Scientist: The target is an anti-sigma factor antagonist from Chloroflexota: MIEVNVAQQGQVAVITVVGRVDSNTASEFDASLTGVIDKGTTQIVVDLSAVNYMSSAGLRVLVSALQKVQRVSGDVRLVQPTERVQEIIEMSGMDTIFQIFSTQVAATNSYTN

The starting design is an 88-residue minibinder: SLLKEFKKPMKKFAKSKGVDVSDEEELQEFFQNHFPENEEDLEEVEKKLGGLTKAEKILLRIMMLTGDVVSMDEEEFKDFMKRLKALQ

Folding the sequences together gives this model.
């Protein structure tokens, strides 16, 4: 089960994900992110602090979204991955293409600074 | 097959931790809590594909590190590879 909340803060969409991102819920996560991008938002923050599990499908959603918005000078910035998710991020090299922050405020402010 | 080459380092790692690699359920459970220790084996497999972009290498490593590759069949692997290249 997954909960995806989208909050618009000016030009930045803050997407908070709660629960397990597995093969069944990754499509819902993808649809939420794609919906934000299709409406024209290119500055995205994804809060992972309440994600207790993320499958390869879920991680692929993040990379795909990044690729989409970078074509139009946007970005996807991440907030507080849990310990397991952070380990995969570091071992896979995702930390070389994503900016990762400890708070939503830091991540949203990074777009204005 | 190329898929079998990708499965080898993952099964080698699990076996080194005492996992029965013929028991698919035990393998999947193991990879929910463990990551491979040896990046050199992962890099060797990546070289067999050649010409990978940075994003492609990341996605490949995600598939291997999560253990998803262990349960893939050849058709799933072909689909993964098509999706990997479509991100270009």
């Amino acid at each position: 089960m997954i909960e995806v909340n989208v909050a618009q803060q000016g030009q930045v969409a803050v997407i908070t994900v709660v629960g397990r991102v597995d093969s069944n819920t990754a499509s819902e996560f993808d649809a939420s992110l794609t919906g934000v991008i299709d409406k024209g938002t290119t500055q995205i923050v994804v809060d992972l602090s309440a994600v207790n599990y993320m499958s390869s499908a879920g991680l692929r959603v993040l990379v795909s979204a990044l690729q989409k918005v970078q074509r139009v000078s946007g970005d996807v910035r991440l907030v507080q991955p849990t310990e397991r998710v952070q380990e995969i991020i570091e071992m896979s090299g995702m930390d070389t293409i994503f900016q990762i922050f400890s708070t939503q405020v830091a991540a949203t402010n990074s777009y204005t600074n | 097959s190329l898929l079998k080459e990708f499965k080898k380092p993952m099964k080698k790692f699990a076996k080194s931790k005492g996992v029965d690699v013929s028991d698919e359920e035990e393998l999947q459970e193991f990879f929910q809590n463990h990551f491979p220790e040896n990046e050199e084996d992962l890099e060797e497999v990546e070289k067999k594909l050649g010409g990978l972009t940075k994003a492609e290498k990341i996605l490949l490593r995600i598939m291997m590190l999560t253990g998803d590759v262990v349960s893939m069949d050849e058709e799933e692997f072909k689909d993964f590879m098509k999706r990997l290249k479509a991100l270009q």

How does it sit?

Colleague: Mainly through its fourth helix, where Ile58, Ile62 and Leu65 cover a patch that includes target Leu59, Met91, Ser92 and Met94. From the second helix, binder Phe35 rests against target Arg84, Glu87, Ile88 and Met91, while binder Asp68, in a loop, hydrogen-bonds to target Ser56. All structures and binding effects here are computational predictions, not experimental observations.

Scientist: What do the binder changes Lys54Trp and Arg61Lys do in the first round?

Colleague: They are predicted to impair binding. In the fourth helix, Lys54 hydrogen-bonds to target Thr96 and Arg61 lies against target Ser92. The variant has no reliable placement, so neither change can be singled out.

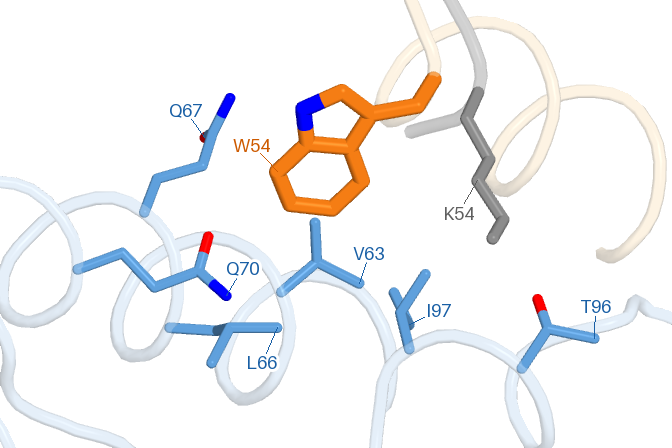
Lys54Trp, with the old side chain gray, the new one orange, and target residues including Thr96 and Ile97 blue. Throughout, dashed lines are the polar contacts of just the one model drawn; the description keeps to bonds found in a majority of the models.

Scientist: And Pro36Glu?

Colleague: It is strongly favored by the calculation and enters the parent sequence, the best design so far. This second-helix position goes from grazing target Met91 to grazing target Arg84 and Glu87. The binder shifts: Leu65 gains a backbone hydrogen bond to target Arg84 and contact with target Ile88, and Asp68 bonds to the backbone of target Ser56, though Phe35 loses packing. The benefit may come from this reseating more than from glutamate's charge.

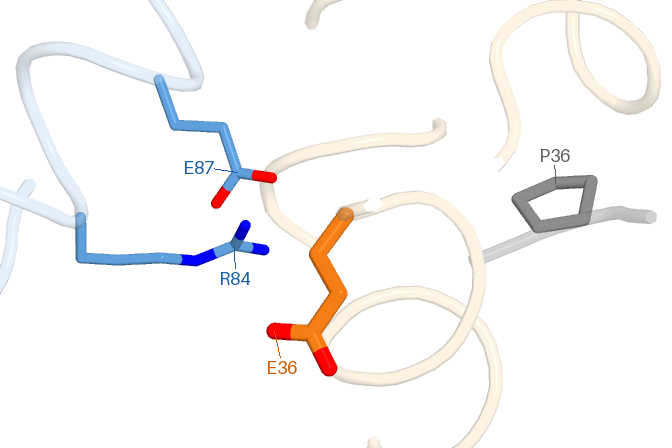
Pro36Glu near target Arg84 and Glu87, with the old binder overlaid on the new pose.

Scientist: What about Leu65Asp?

Colleague: That is predicted to be very harmful. The fourth-helix leucine nestles against target Ile88, Met91 and Ser92, and with aspartate no dependable pose emerges. Burying a charge on this largely nonpolar patch is probably costly.

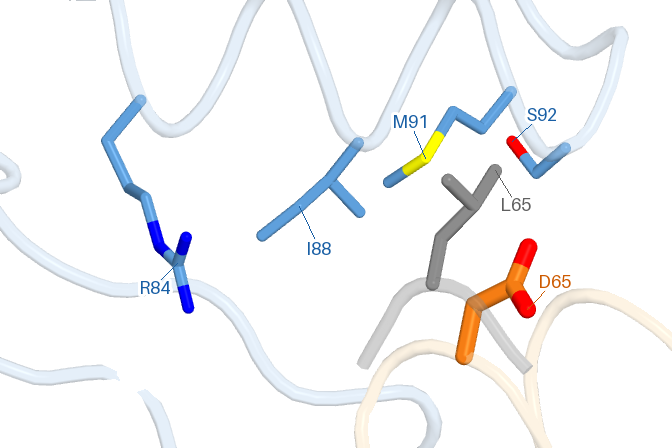
Leu65Asp beside target Arg84, Ile88, Met91 and Ser92.

Scientist: How does Asp68Phe fare?

Colleague: The calculation strongly disfavors it. Binder Asp68 hydrogen-bonds to target Ser56, including its backbone. A phenyl ring cannot make those bonds, which may be why the placement becomes uncertain.

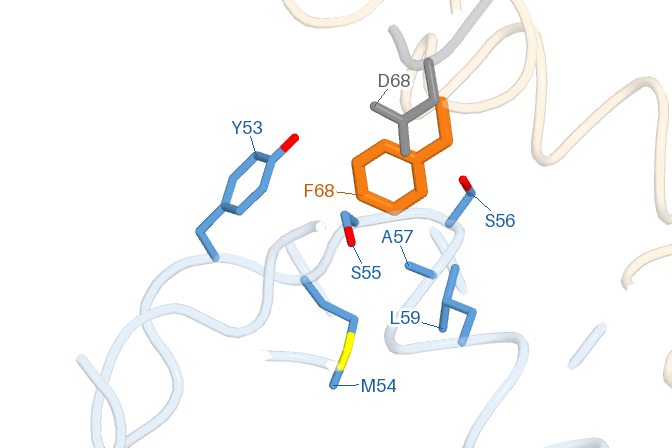
Asp68Phe overlaid on the earlier pose, near target Ser55, Ser56 and Ala57.

Scientist: Suppose Glu36His comes with Phe80Asp?

Colleague: The pair is computed to be highly unfavorable. His36 settles against target Arg84. In the fifth helix, Phe80 covers target Leu59, Arg60 and Val63, whereas aspartate reaches only that arginine, forming a salt bridge while binder Asp79 loses its own. Lost nonpolar packing is a plausible cause, though it is not isolated.

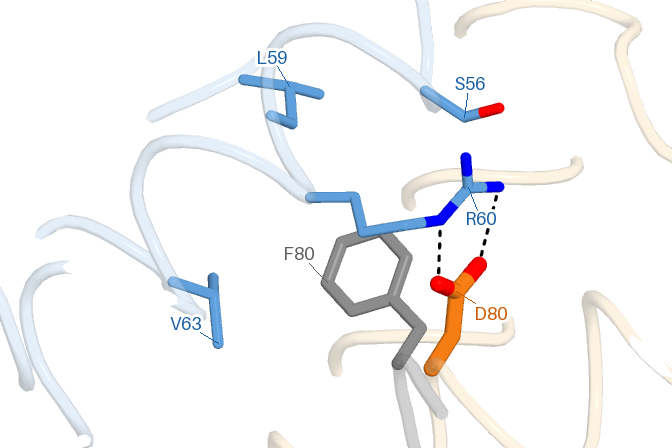
Phe80Asp with target Ser56, Leu59, Arg60 and Val63.

Scientist: And Phe80Arg alone?

Colleague: It is predicted to impair binding severely, and no trustworthy pose remains. Arginine removes the aromatic ring and would bring positive charge near target Arg60. With both charges faring poorly, the site appears to need hydrophobic packing.

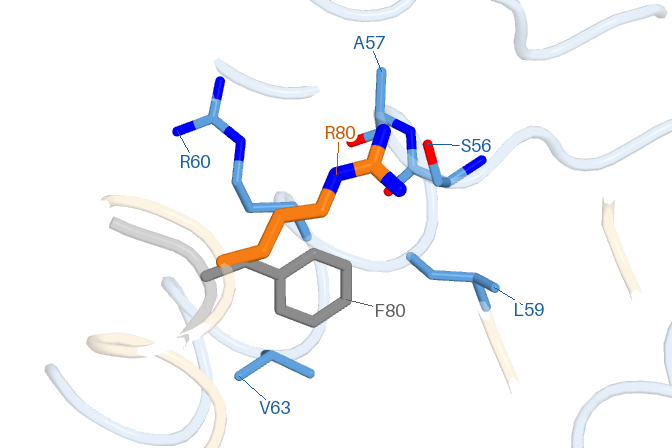
Phe80Arg overlaid on the earlier pose, near target Leu59, Arg60 and Val63.

Scientist: What happens with Thr66His and Glu76Gln?

Colleague: They are disfavored by the calculation. Histidine keeps the fourth-helix threonine's contacts with target Ser55 and Ile88 and adds a hydrogen bond to the backbone of target Met54. However, binder Asp68 loses its bond to the backbone of target Ser56, and Gln76 only skims target Arg60, where glutamate packs. Those losses may outweigh the new bond.

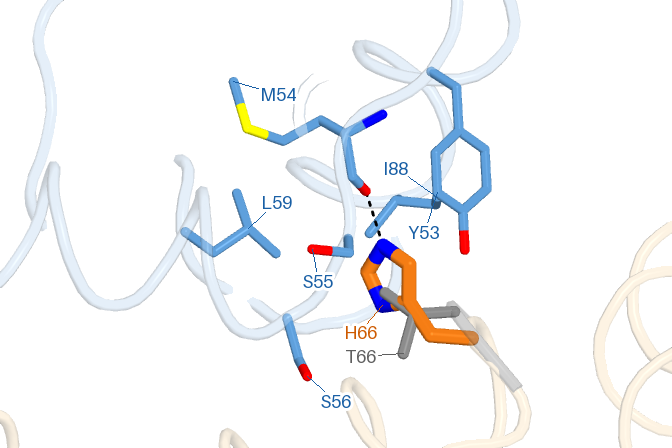
Thr66His among target Met54, Ser55, Ser56 and Ile88.

Scientist: How about Glu36Ser, Thr66Ser, Asp79Phe and Met81Leu?

Colleague: Together they are predicted to be harmful. Ser36 gains hydrogen bonds to target Arg84 and Glu87, but Ser66 gives up threonine's packing, and Phe79 replaces a salt bridge to target Arg60 with simple contact. Binder position 81 has no lasting contact either way. The losses at 66 and 79 are reasonable suspects.

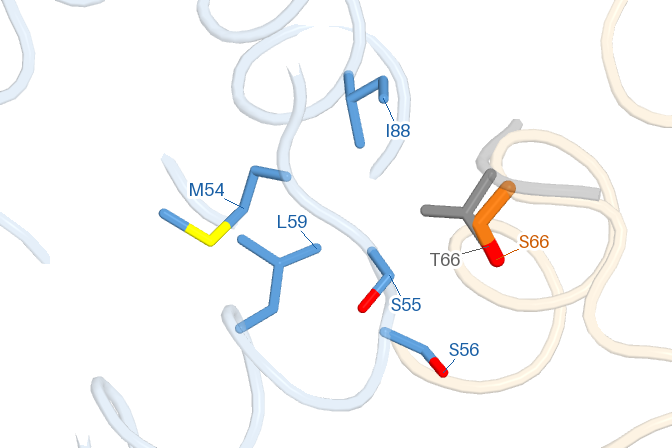
Thr66Ser near target Ser55, Ser56 and Ile88.

Scientist: And Glu39Asp, Arg61Asn, Ile62Val and Asp68Asn?

Colleague: This set is computed to be very unfavorable, with no clear docking. In the parent sequence, Glu39 and Arg61 engage target Met91, Ile62 meets target Ser56, Leu59 and Met94, and Asp68 bonds to that serine. Shortening three side chains and neutralizing another may loosen several contacts at once.

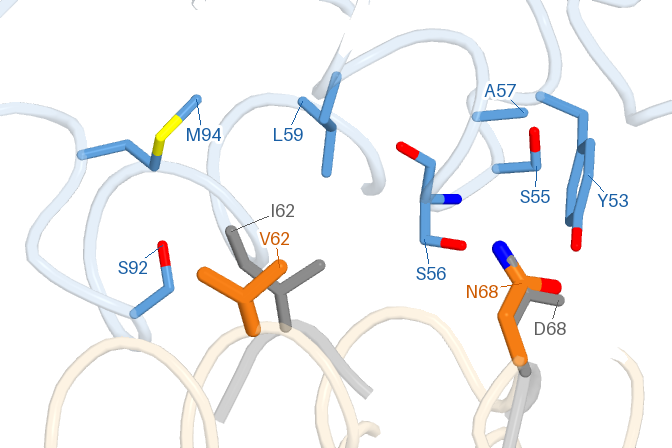
Ile62Val and Asp68Asn overlaid on the earlier pose, near target Ser56, Leu59 and Met94.

Scientist: What comes of Phe35Leu with Leu87Pro?

Colleague: They are heavily disfavored by the calculation. Leu35 gains packing against target Glu87, Ile88 and Met91, but proline in the binder's tail loses leucine's hold on target Leu66 and Gln67. The pose moves, and binder Leu65 loses its contacts with target Arg84 and Ile88, possibly undoing the earlier reseating.

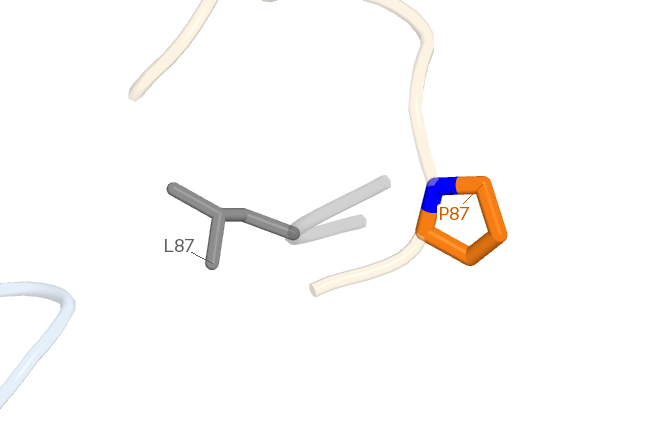
Leu87Pro, with the old binder overlaid on the new pose and no target residue close enough to draw.

Scientist: Consider Glu37Tyr, Ile62Lys, Glu76Arg and Arg83Ile. What follows?

Colleague: Binding is predicted to be greatly impaired, and the pose is unresolved. Lys62 would put charge against target Leu59 and Met94, Arg76 would face target Arg60, and Ile83 cannot keep arginine's hydrogen bond to target Gln67. Binder Glu37 has no stable contact to lose. Several changes could share the blame.

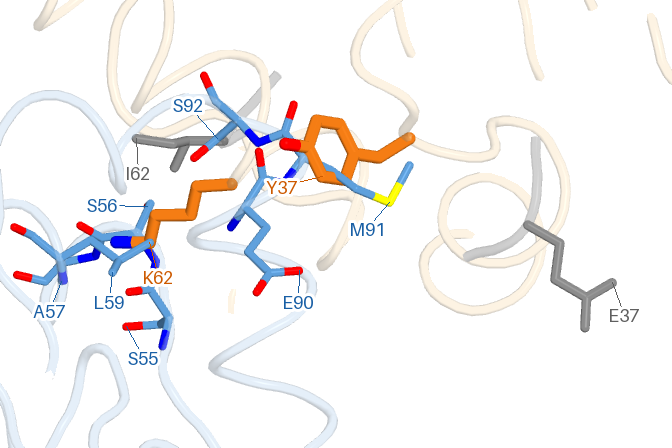
Ile62Lys and Glu37Tyr overlaid on the earlier pose, with target Ser56, Leu59, Glu90 and Met91.

Scientist: What about Leu65Asp with Ala86Gln?

Colleague: The calculation strongly disfavors them, and cannot place the binder reliably. Binder Ala86 touches target Gln67 in the parent sequence, but Leu65Asp is damaging enough alone that little can be inferred about the glutamine.

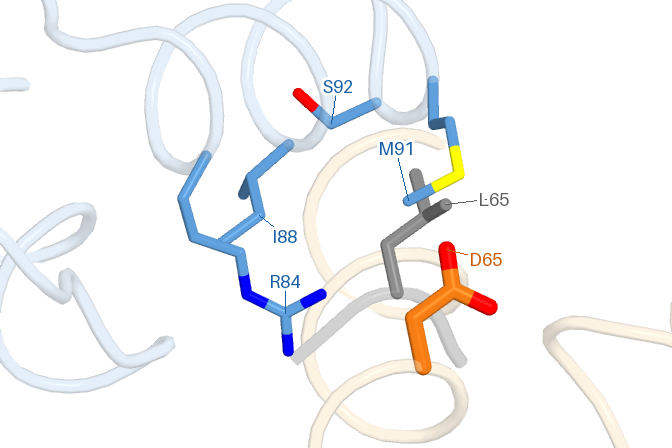
Leu65Asp with target Arg84, Ile88, Met91 and Ser92.

Scientist: And Phe80Glu plus Leu87Met?

Colleague: They are predicted to be very harmful, leaving no credible pose. Methionine could plausibly replace leucine against target Leu66 and Gln67, so suspicion falls on another charge replacing the binder's Phe80 ring.

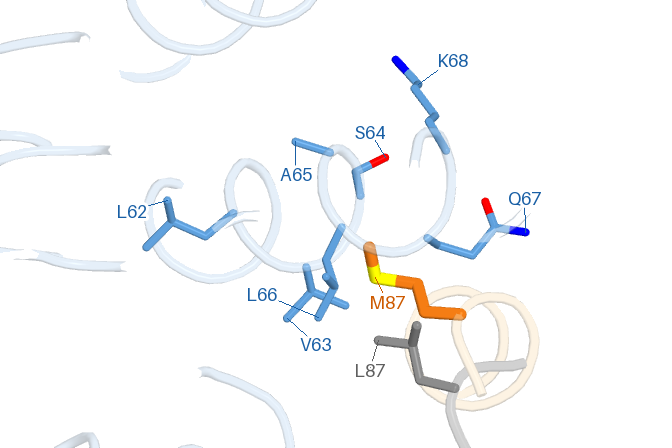
Leu87Met overlaid on the earlier pose, near target Val63, Leu66 and Gln67.

Scientist: How do Arg61Leu and Phe80Val fare?

Colleague: They are computed to be highly unfavorable, with the docking uncertain. Leucine cannot reproduce arginine's side-chain hydrogen bonding near target Met91. Valine is hydrophobic but may be too small to span target Leu59, Arg60 and Val63. Either loss could matter.

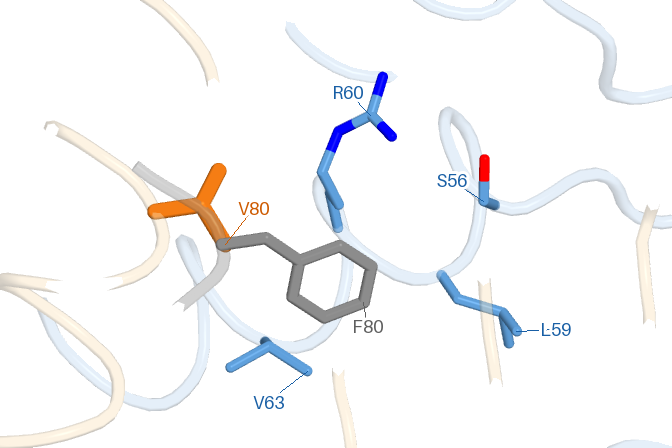
Phe80Val facing target Ser56, Leu59, Arg60 and Val63.

Scientist: What about Ser22Glu and Arg83Asp?

Colleague: They are predicted to improve binding, and both join the parent sequence. In the fifth helix, Asp83 keeps contact with target Ser64 and Gln67, trading a hydrogen bond to the latter for a salt bridge with target Arg60. Binder Gln88 gains a backbone hydrogen bond to target Gln70. Since binder loop position 22 makes no sustained contact, charge pairing is the likelier explanation.

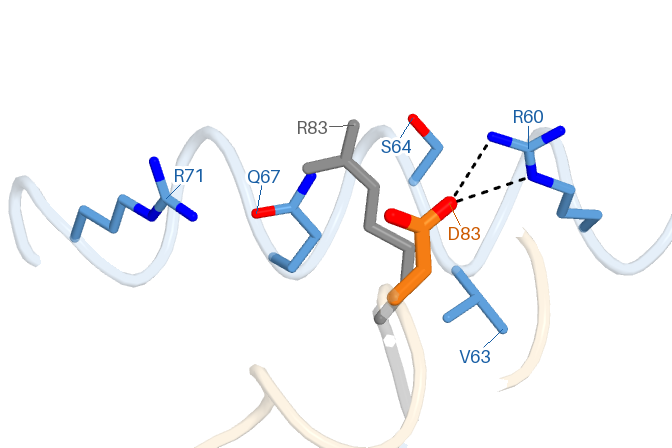
Arg83Asp near target Arg60, Ser64 and Gln67.

Scientist: And Glu39Leu with Leu84Lys?

Colleague: That pair is strongly disfavored by the calculation. Binder position 39, in the third helix, loses touch with target Met91. Lys84 abandons leucine's packing against target Val63 and sits near target Arg60, where repulsion is likely.

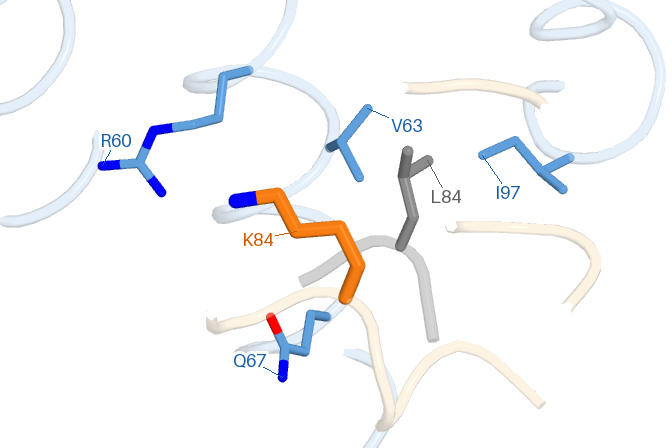
Leu84Lys with target Arg60, Val63, Gln67 and Ile97.

Scientist: What do Leu42Phe and Asp79Asn do?

Colleague: They are predicted to be roughly neutral, so the parent sequence stays. Phe42 meets target Met91 as leucine does. Asn79 still touches target Arg60 without the salt bridge, perhaps tolerably because binder Asp83 supplies a nearby negative charge.

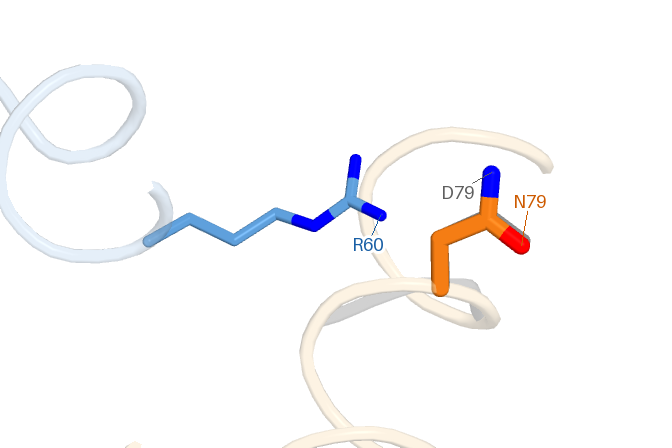
Asp79Asn beside target Arg60.

Scientist: How about Glu36Pro, Val70Asp, Asp83Glu and Lys85Glu?

Colleague: They are predicted to be harmless but no real help, and are not kept. Glu83 preserves the bridge to target Arg60 and hydrogen-bonds to target Ser64, while binder positions 70 and 85 stay off the interface. Pro36 lies against target Met91, removing a glutamate from beside target Glu87. The contacts do not clearly explain why proline is now tolerated.

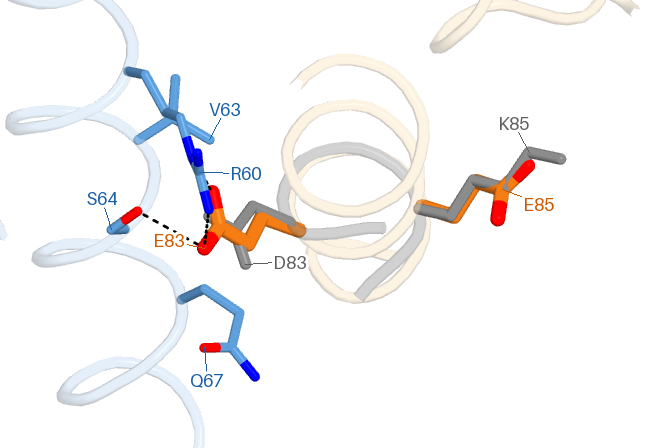
Asp83Glu and Lys85Glu with target Arg60, Val63, Ser64 and Gln67.

Scientist: And Lys17Gln, Asp20Asn, Gln28Lys and Glu36Arg?

Colleague: These are predicted to be helpful, and all are carried forward. Arg36 turns a like-charge encounter with target Glu87 into a salt bridge, although it also lies against the positive target Arg84. Lys28 only brushes target Tyr53, and binder positions 17 and 20 make no persistent contact. The bridge may explain the gain, but it is not isolated.

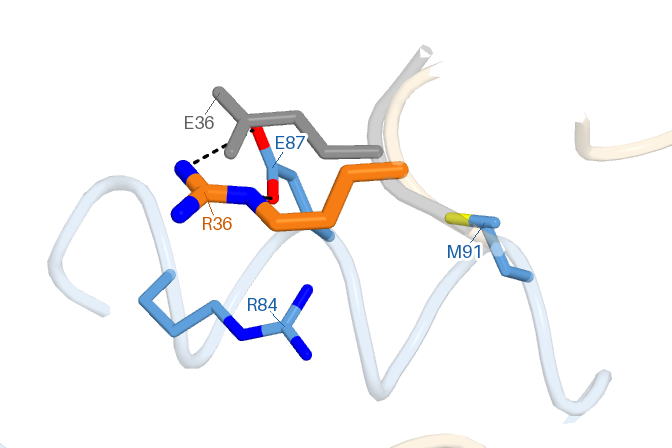
Glu36Arg near target Arg84, Glu87 and Met91.

Scientist: Which design is best overall?

Colleague: That one, which the calculation strongly favors over the start, with a confidently modelled interface. It carries Lys17Gln, Asp20Asn, Ser22Glu, Gln28Lys, Pro36Arg and Arg83Asp: SLLKEFKKPMKKFAKSQGVNVEDEEELKEFFQNHFRENEEDLEEVEKKLGGLTKAEKILLRIMMLTGDVVSMDEEEFKDFMKDLKALQ

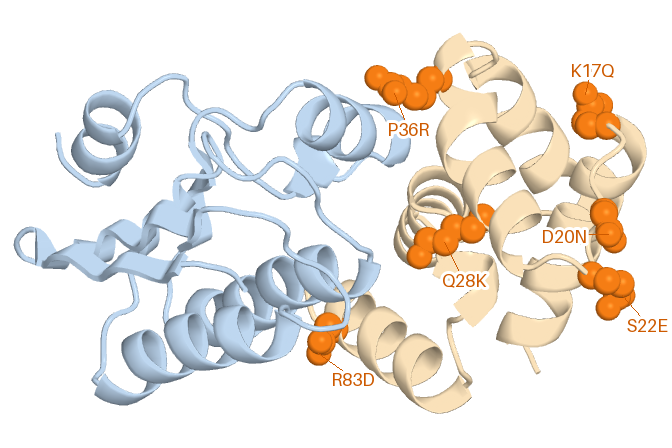
The final complex, with the target pale blue, the binder pale orange and side chains that differ from the start as orange spheres.

Scientist: So what does this target want from a binder?

Colleague: The predictions favor hydrophobic anchors with polar contacts around them. Single changes make the clearest case for leucine at binder position 65 against target Ile88 and Met91, phenylalanine at 80 across target Leu59, Arg60 and Val63, and aspartate at 68 bonding to target Ser56. Combined changes suggest keeping binder Ile62, Leu84 and Leu87 for packing, and binder Arg61 for its bond to the target backbone.

They also favor designs with an acidic side chain at binder position 83, facing target Arg60, and arginine at 36, facing target Glu87, though that position accepts either charge. Above all, they argue against putting charges on the hydrophobic anchors or giving up the hydrogen bonds to target Ser56.